Interface chemistry of a minibinder against tellurite resistance protein TerB

An arginine, set in a loop between another arginine and a proline, is the most distinctive residue of this site on the tellurite resistance protein TerB from Paracoccaceae. Beside it lie helices that present both hydrophobic and acidic side chains. The binder is a 66-residue minibinder with a long N-terminal loop and two helices. All structures here are computed, and every effect on binding is a model's judgement of the interface, not a measurement.

Target sequence: MSAVRGAEAVAKITTLPLHEALVIGALRARCDGAAAHGTFVDELAGLMGPATAERIEAALDGFFDLVLRHGRRPVLRHSASCACVGADEAVLAHLVSIATGGDSEDAMLMACLLVRADMAPAVVSQARLLGLELQRGTPDHPHPPAVQGRAVTLH

Starting design: LPPVDEEQLEDRLRDVAPDDVLLFFRINRRLVEKYAEEGYERPVAALRAQGERVRAEAIAAGLIPN

Computed backbone of the complex, before any changes:
């Protein structure tokens, strides 16, 4: 186990809704460099077609450009091959879910946990765009209701 | 496993204003309390773990008491 507090897992990748797993996978790939990012986008294209993957790539770029450039703190992430989800990775993924289908005030507050407050509206806007594109690209894996539903114990 | 050297070093060397940390805890606490009351377990677990990490870092940096 890592000696860094806060790096402990809060989930396993396999337990997440697909769109959340994709956000975290994209974060890890982007942080690993251009080659890893390119591989991730190629895998998206295989999964959902090149046109959809291109739209999702553009939305990912817009979202991560804001979050990583204007962050209050570095985002801690696990390696791309790690089955575990860290807290920062999970909050970032939840922001996308809330911005897409949840309370807009909550999305704004959650963005403020990640970036300086004056950037929060732009981040929420990009998170919503990303979430909608992911929803469109994964019709067989509908997003659970962000904070409006109580689907926490499904099989 | 996460790389330890670059991220930990940058965290230890960053200049963090005390008011920024207090704002983070106010917002984090508010969201935890709301989502716990509403039964949204996944966001609560993530927000609590994030809060614990930021608190540990703030204590280590001397920004708040233990």
């Amino acid at each position: 186990m890592s000696a860094v507090r806060g790096a402990e897992a809060v989930a396993k990748i396999t337990t997440l809704p697909l769109h959340e797993a994709l956000v975290i996978g994209a974060l890890r790939a982007r942080c690993d460099g251009a080659a890893a990012h390119g591989t991730f986008v190629d895998e998206l294209a295989g999964l959902m077609g090149p046109a959809t993957a291109e739209r999702i790539e553009a939305a990912l770029d817009g979202f991560f450009d804001l979050v990583l450039r204007h962050g209050r703190r570095p985002v801690l992430r696990h390696s791309a091959s790690c089955a575990c989800v860290g807290a920062d990775e999970a909050v970032l993924a939840h922001l996308v879910s809330i911005a897409t289908g949840g309370d807009s005030e909550d999305a704004m507050l959650m963005a403020c946990l990640l970036v300086r407050a004056d950037m929060a509206p732009a981040v929420v806007s990009q998170a919503r765009l990303l979430g909608l594109e992911l929803q469109r690209g994964t019709p067989d894996h509908p997003h659970p209701p962000a904070v409006q539903g109580r689907a926490v114990t499904l099989h | 496993l996460p790389p330890v050297d670059e991220e930990q070093l940058e965290d230890r060397l960053r200049d963090v204003a005390p008011d920024d940390v207090l704002l983070f805890f106010r917002i984090n606490r508010r969201l935890v309390e709301k989502y716990a009351e509403e039964g949204y377990e996944r966001p609560v677990a993530a927000l609590r773990a994030q809060g614990e990490r930021v608190r540990a870092e703030a204590i280590a940096a001397g920004l708040i008491p233990n």

In the starting model, binder helix 1 lies against target Asp106, Leu109 and Leu113, while helix 2 runs past target His94 and Val91 toward that arginine, Arg73. Each mutant is made from the best design so far and compared with it, and its mutations are carried forward only where stated.

1. For binding to the target, Leu9Lys with Arg53Gln is predicted to be beneficial. Binder position 9, in the loop, has no stable partner before or after. In helix 2, Gln53 replaces the arginine's salt bridge to target Asp88 with a hydrogen bond, keeping contact with target Leu76 but not Arg5 or Gly6. The binder shifts, and its Glu57 pairs with target Arg73. A neutral residue may suit these arginine-rich surroundings, although the mutations are not separated. Both are carried forward.

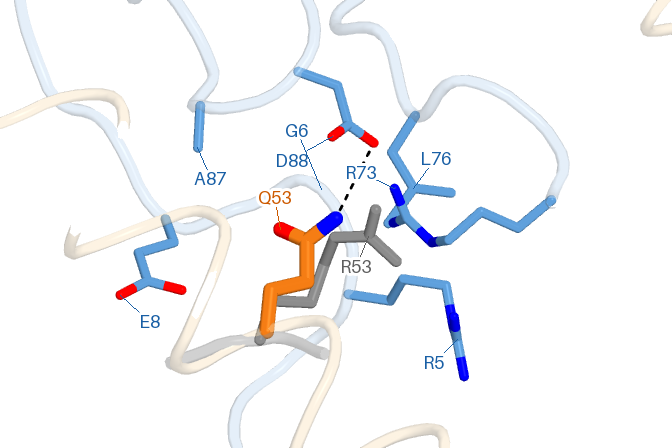
Arg53Gln near target Arg73, Leu76 and Asp88, with the old side chain gray, the new one orange and target residues blue. Throughout, dashed lines are the polar contacts of just the one model drawn; the text follows the consensus of the predictions, so the two can differ.

2. The Lys34Met, Glu38Asp mutant is expected to bind the target far worse. Beforehand, binder Lys34 forms salt bridges from helix 1 to target Asp103 and Asp106, and binder Glu38 pairs with target Arg150. The mutant cannot be placed reliably. Methionine offers the aspartates no charge and aspartate has less reach than glutamate, so either change could contribute.

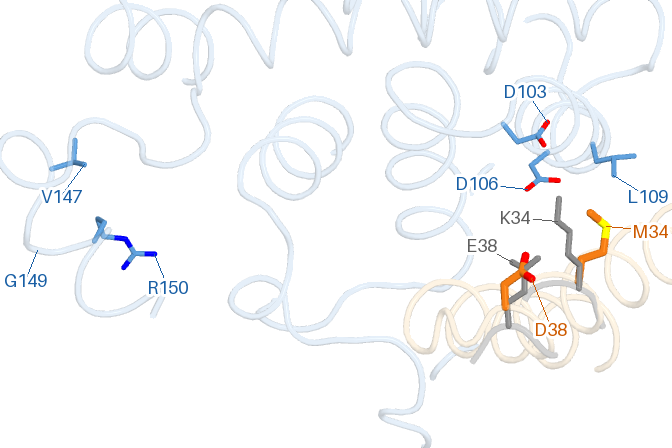
Lys34Met and Glu38Asp with target Asp103, Asp106 and Arg150.

3. Predicted binding, given Ile27Val and Lys34Phe, drops steeply. The binder sits differently: Val27 in helix 1 meets target Glu105, Met108 and Leu109, where isoleucine lay against Leu109 and Leu113. Binder Phe34 finds no lasting partner. The repeated loss of the lysine suggests that its salt bridges matter, though it is never changed alone.

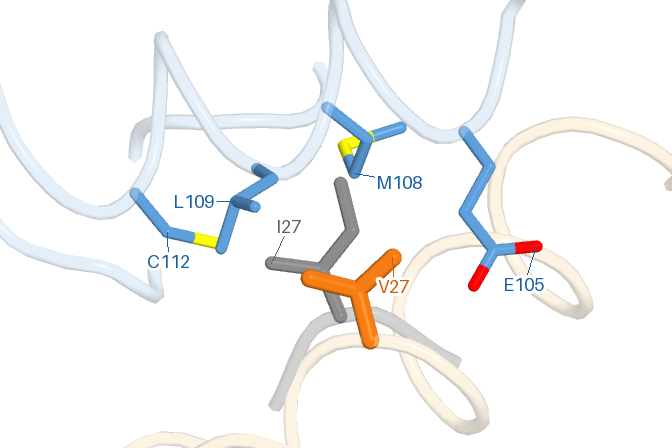
Ile27Val with target Glu105, Met108 and Leu109, the old binder laid onto the new pose.

4. In terms of modelled binding, Arg30Asn with Pro43Val is a large step backward from the best design so far. Binder Arg30, in helix 1, pairs with target Glu105 and leans on Leu109, while binder Pro43 rests against target His94. No dependable arrangement emerges for the mutant. The lost charge may be responsible, as may the removal of a rigid proline early in helix 2.

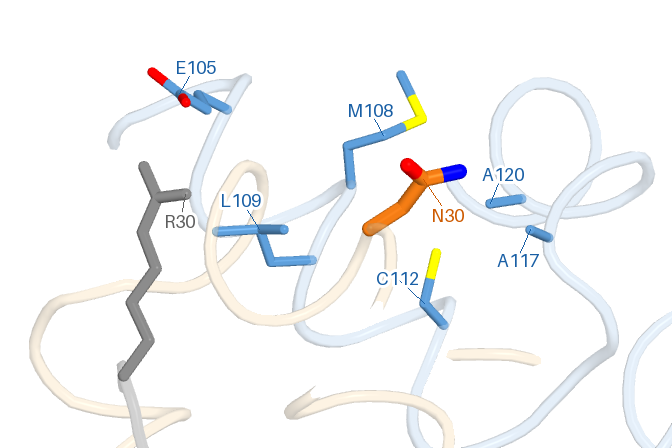
Arg30Asn with target Glu105 and Leu109, the mutant laid onto the earlier design's pose.

5. Following Arg42Tyr and Glu52Ile, both in helix 2, the design is predicted to bind much more weakly. Binder Tyr42 reaches target Ala11, Leu16 and Ala90, but offers target Glu20 only a hydrogen bond where arginine makes a salt bridge. Position 52 stays out of the interface. The binder shifts, and its Tyr35 loses a hydrogen bond to target Asp106. The added packing apparently fails to repay these polar losses.

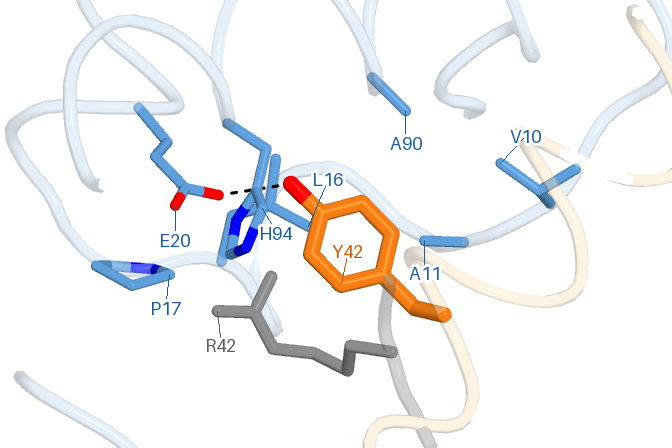
Arg42Tyr with target Ala11, Leu16, Glu20 and Ala90.

6. The Ala46Ile, Gln50Leu mutant yields a gain in predicted affinity. In helix 2, Ala46 only grazes the target, whereas isoleucine settles against target Ala90, Val91 and His94. Binder Leu50 gives up glutamine's hydrogen bond to target Asp88 and lies against Ala87 and Val91, and the pose shifts. Together the two residues probably bury this largely nonpolar patch more fully. Both are kept.

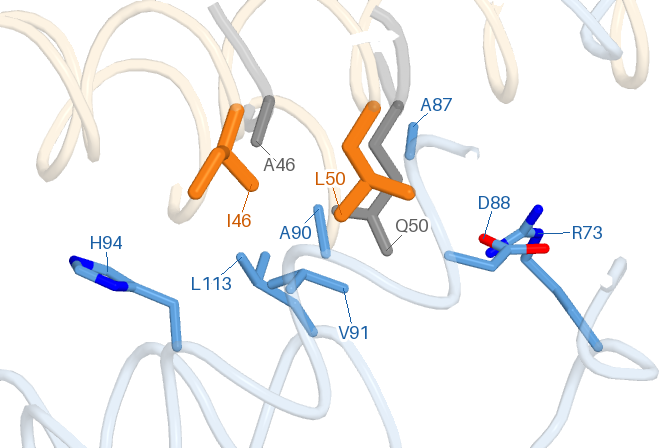
Ala46Ile and Gln50Leu with target Ala87, Ala90, Val91 and His94.

7. For binding to the target, Gly39Pro with Glu41Leu is computed to be very harmful. Binder Gly39, between the helices, brushes target Arg150, and binder Glu41 touches target Gly149. The mutant has no trustworthy placement. Such light contacts hardly explain the loss, but proline may forbid a turn that glycine allows.

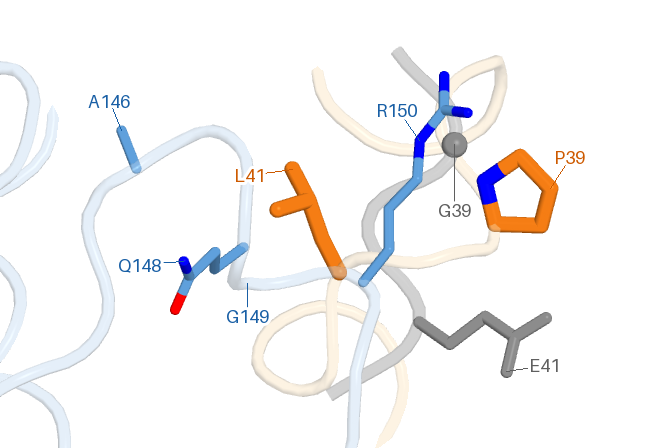
Gly39Pro and Glu41Leu with target Gly149 and Arg150.

8. The Arg42Lys, Leu50Met mutant binds far worse in the prediction. Binder Arg42 has a salt bridge to target Glu20 and a hydrogen bond to His94, and lysine retains neither despite its charge. Binder Met50 keeps target Val91 but exchanges Ala87 for Leu113. As with Tyr42, losing arginine's long, charged side chain with its guanidinium group is a plausible cause, though methionine may share the blame.

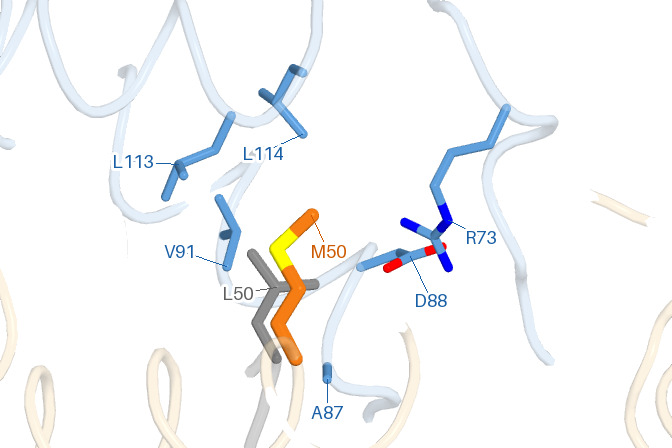
Leu50Met with target Ala87, Val91 and Leu113.

9. Modelled binding, given Leu13Asn and Leu50Ile, stays about level. In the binder's loop, Asn13 loses the leucine's contact with target Arg73. Binder Ile50 still covers target Ala87 and Val91 and also reaches Asp88. Position 50 seems to accept either branched hydrophobic residue, unless the two mutations offset each other. Neither is kept.

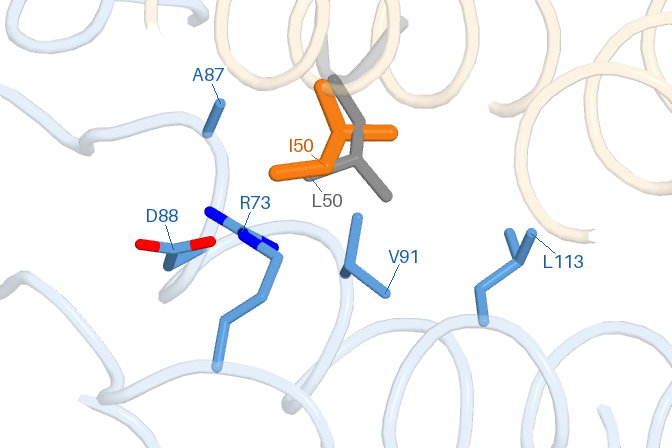
Leu50Ile with target Ala87, Asp88 and Val91.

10. In terms of predicted binding, Ile46Ala with Gln53Leu falls far behind the best design so far. The mutations remove the bulk that meets target Ala90, Val91 and His94, along with the amide that hydrogen-bonds to target Asp88. The binder's position becomes uncertain. A hollow at position 46 and a nonpolar group facing a carboxylate could each be costly.

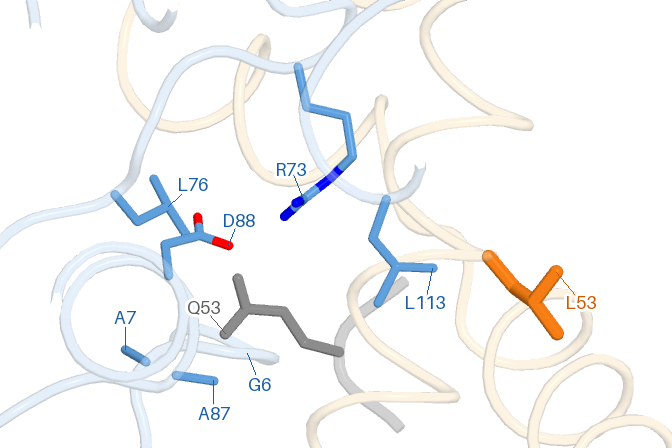
Gln53Leu with target Gly6 and Asp88, the mutant laid onto the earlier design's pose.

11. Following Ala17Pro and Arg29Glu, the design is expected to bind more strongly. Pro17, in the binder's loop, meets target Arg72, where alanine has no stable contact. Binder Val16 now also touches target Arg72 and Arg73, and binder Arg12 touches Arg73. Position 29, in helix 1, has no lasting partner in either form. Proline may steady the loop, and glutamate may help by lowering the binder's charge. Both are carried forward.

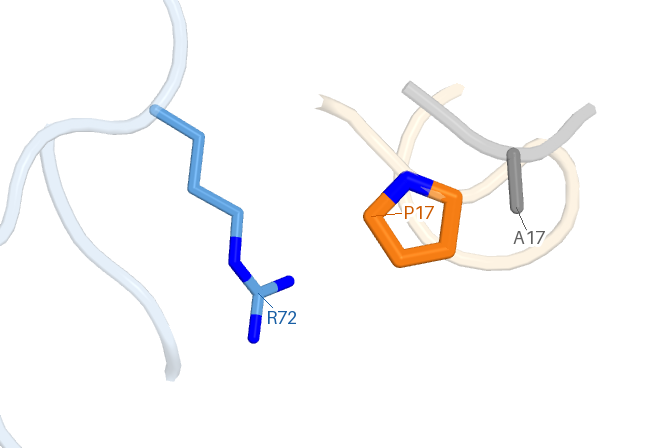
Ala17Pro with target Arg72.

12. The Arg12Lys, Glu38Ile mutant shows a loss of predicted affinity. Although near the like charge of target Arg73, binder Arg12 lies along that residue, Pro74 and Leu76, hydrogen-bonds to the Pro74 backbone and pairs with target Asp88. Lysine sustains none of this, and binder Pro17 leaves target Arg72. Binder Ile38 forfeits only a glancing contact with target Arg150, so position 12 is the likelier cause, though it is not isolated.

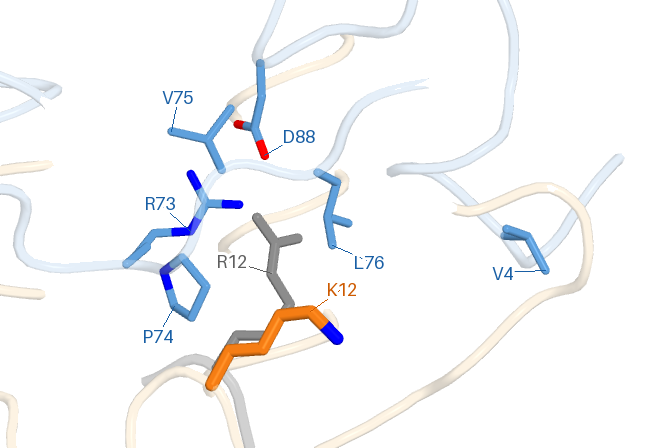
Arg12Lys with target Arg73, Pro74, Leu76 and Asp88.

13. For binding to the target, Leu1Gly with Asp5Ser is predicted to be of little consequence. Glycine gives up the terminal leucine's contacts with target Cys31, Val75 and Arg77, while position 5 is unengaged either way. Binder Val4 loses its backbone hydrogen bond to target Arg77, but binder Gln8 gains hydrogen bonds to that residue, which may compensate.

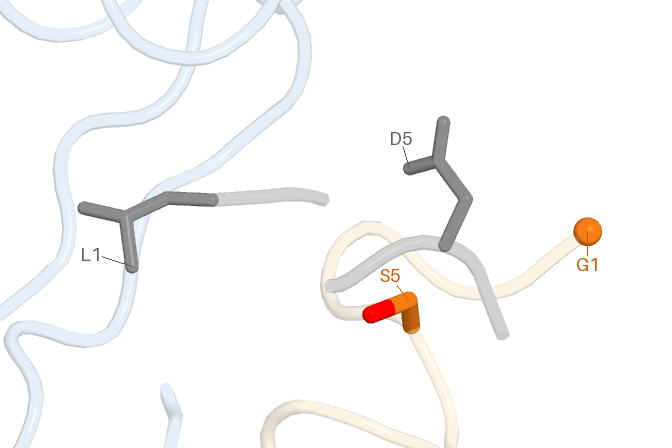
Leu1Gly and Asp5Ser, the old binder laid onto the new pose, with no target residue close enough to be drawn.

14. The Leu1Met, Pro3Asp mutant is modelled as binding about equally well. Binder Met1 keeps the leucine's contacts and extends to target Leu27 and Leu68. Binder Asp3 stays against target Arg77, without a salt bridge, and loses Ser79. The extra packing at the tip of the loop brings no evident net benefit.

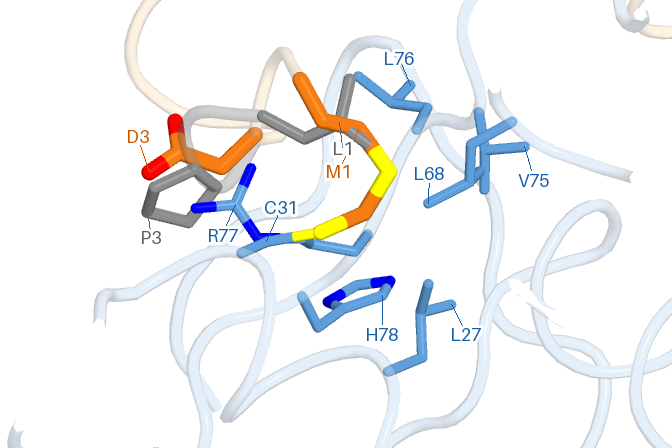
Leu1Met and Pro3Asp with target Leu27, Cys31, Leu68 and Arg77.

15. Computed binding, given Val4Leu and Phe24Gly, drops sharply. Binder Val4 lies along target Leu76, Arg77 and His78, bonded backbone to backbone with Arg77. Leucine holds no stable contact there, and neighbouring loop contacts lapse as the binder shifts. In helix 1, Gly24 scarcely reaches target Leu113, on which phenylalanine rests. Glycine may also loosen the helix, so both mutations are suspect.

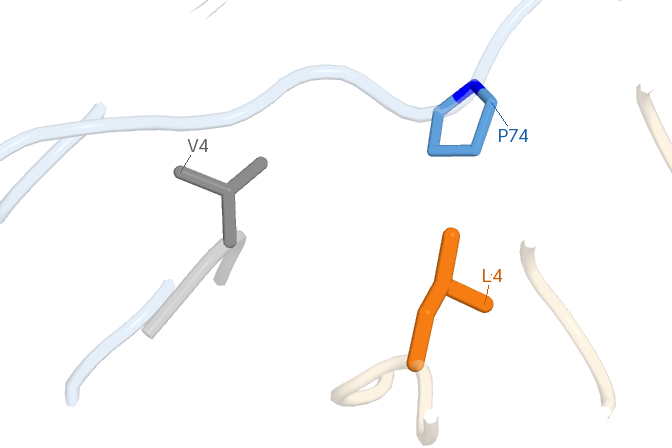
Val4Leu with target Pro74, the old binder laid onto the new pose.

16. In terms of predicted binding, Tyr40Ser with Leu63Lys is an improvement over the best design so far. Between the helices, Ser40 gives up the tyrosine's contacts with target Ala146, Val147, Gly149 and Arg150. Position 63, in the binder's tail, has no stable partner before or after. The pose shifts, with binder Leu1 moving to bond with the backbone of target Leu68 and binder Pro3 taking its place at target Cys31. Contacts at the mutated positions do not explain the gain. Both mutations are kept.

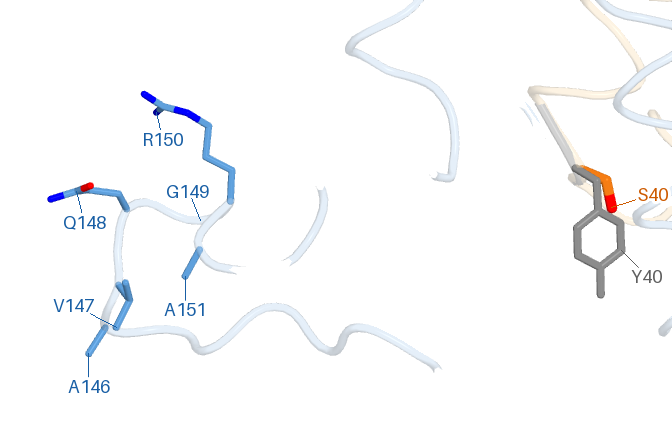
Tyr40Ser with target Ala146, Val147, Gly149 and Arg150.

17. Following Arg12Phe and Leu31Phe, the design is computed to bind far more weakly. Binder Phe12 lies against target Arg72, Arg73 and Pro74, but cannot reproduce arginine's hydrogen bond to the Pro74 backbone or its salt bridge to target Asp88. In helix 1, Phe31 meets target Asp106, Leu109 and Met110, as leucine does. Taken with Lys12, this suggests that the arginine's polar interactions matter, although crowding at position 31 is not excluded.

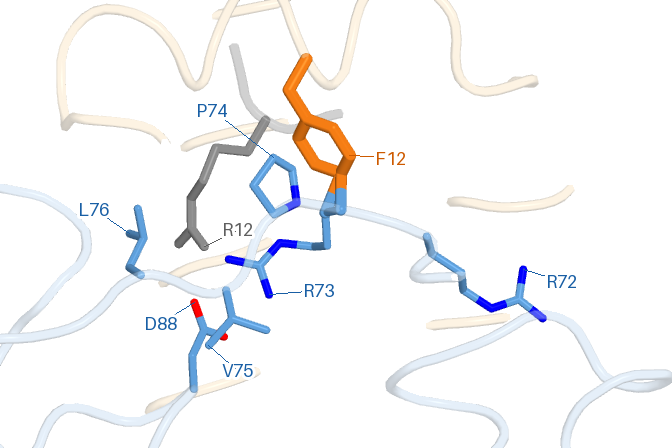
Arg12Phe with target Arg72, Arg73, Pro74 and Asp88.

18. The Ile27Phe, Asn28Phe mutant brings a loss of predicted affinity. In helix 1, Phe27 keeps target Leu109 but exchanges Leu113 for Cys112, and position 28 only skims target Leu113 with either side chain. Binder Leu1 also returns to its earlier partners. The aromatic rings add bulk with little new contact, and isoleucine may simply fit the target's leucines better.

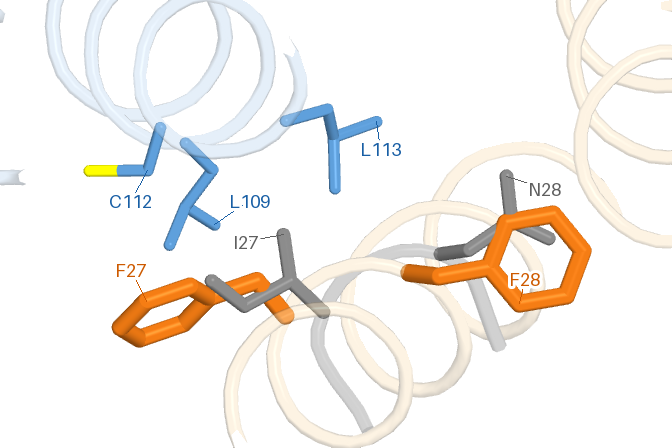
Ile27Phe and Asn28Phe with target Leu109, Cys112 and Leu113.

The best design overall is mutant 16, which carries Leu9Lys, Ala17Pro, Arg29Glu, Tyr40Ser, Ala46Ile, Gln50Leu, Arg53Gln and Leu63Lys. It is predicted to bind far better than the starting design, and its interface is modelled with confidence.

Final design: LPPVDEEQKEDRLRDVPPDDVLLFFRINERLVEKYAEEGSERPVAILRALGEQVRAEAIAAGKIPN

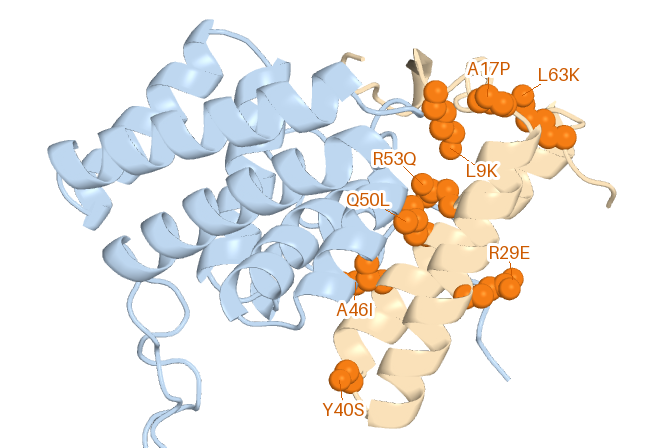
The whole final complex, with the target pale blue, the binder pale orange and side chains that differ from the start as orange spheres.

The predictions favor a binder that covers two hydrophobic patches and pairs with the charges around them, although paired mutations leave each residue's share an inference. On helix 2, they favor branched aliphatic residues, isoleucine at 46 and leucine or isoleucine at 50, over target Ala87, Ala90 and Val91. On helix 1, Phe24, Ile27 and Leu31 cover target Leu109, Met110 and Leu113. Around these patches, binder Arg12 and Gln53 engage target Asp88, binder Lys34 engages target Asp103 and Asp106, binder Arg42 engages target Glu20, and binder Glu57 engages target Arg73. Binder Val4 holds the N-terminal loop against the target's backbone, whereas position 1 tolerates varied side chains and position 40 needs no aromatic ring.

The predictions disfavor designs that replace binder Arg12 or Arg42, even with lysine, or put nonpolar residues at 34 or 53. They also disfavor those that strip the side chains at 24 or 46, add aromatic bulk at 27 and 28, or disturb the region from Gly39 to Pro43 by replacing either of those two residues.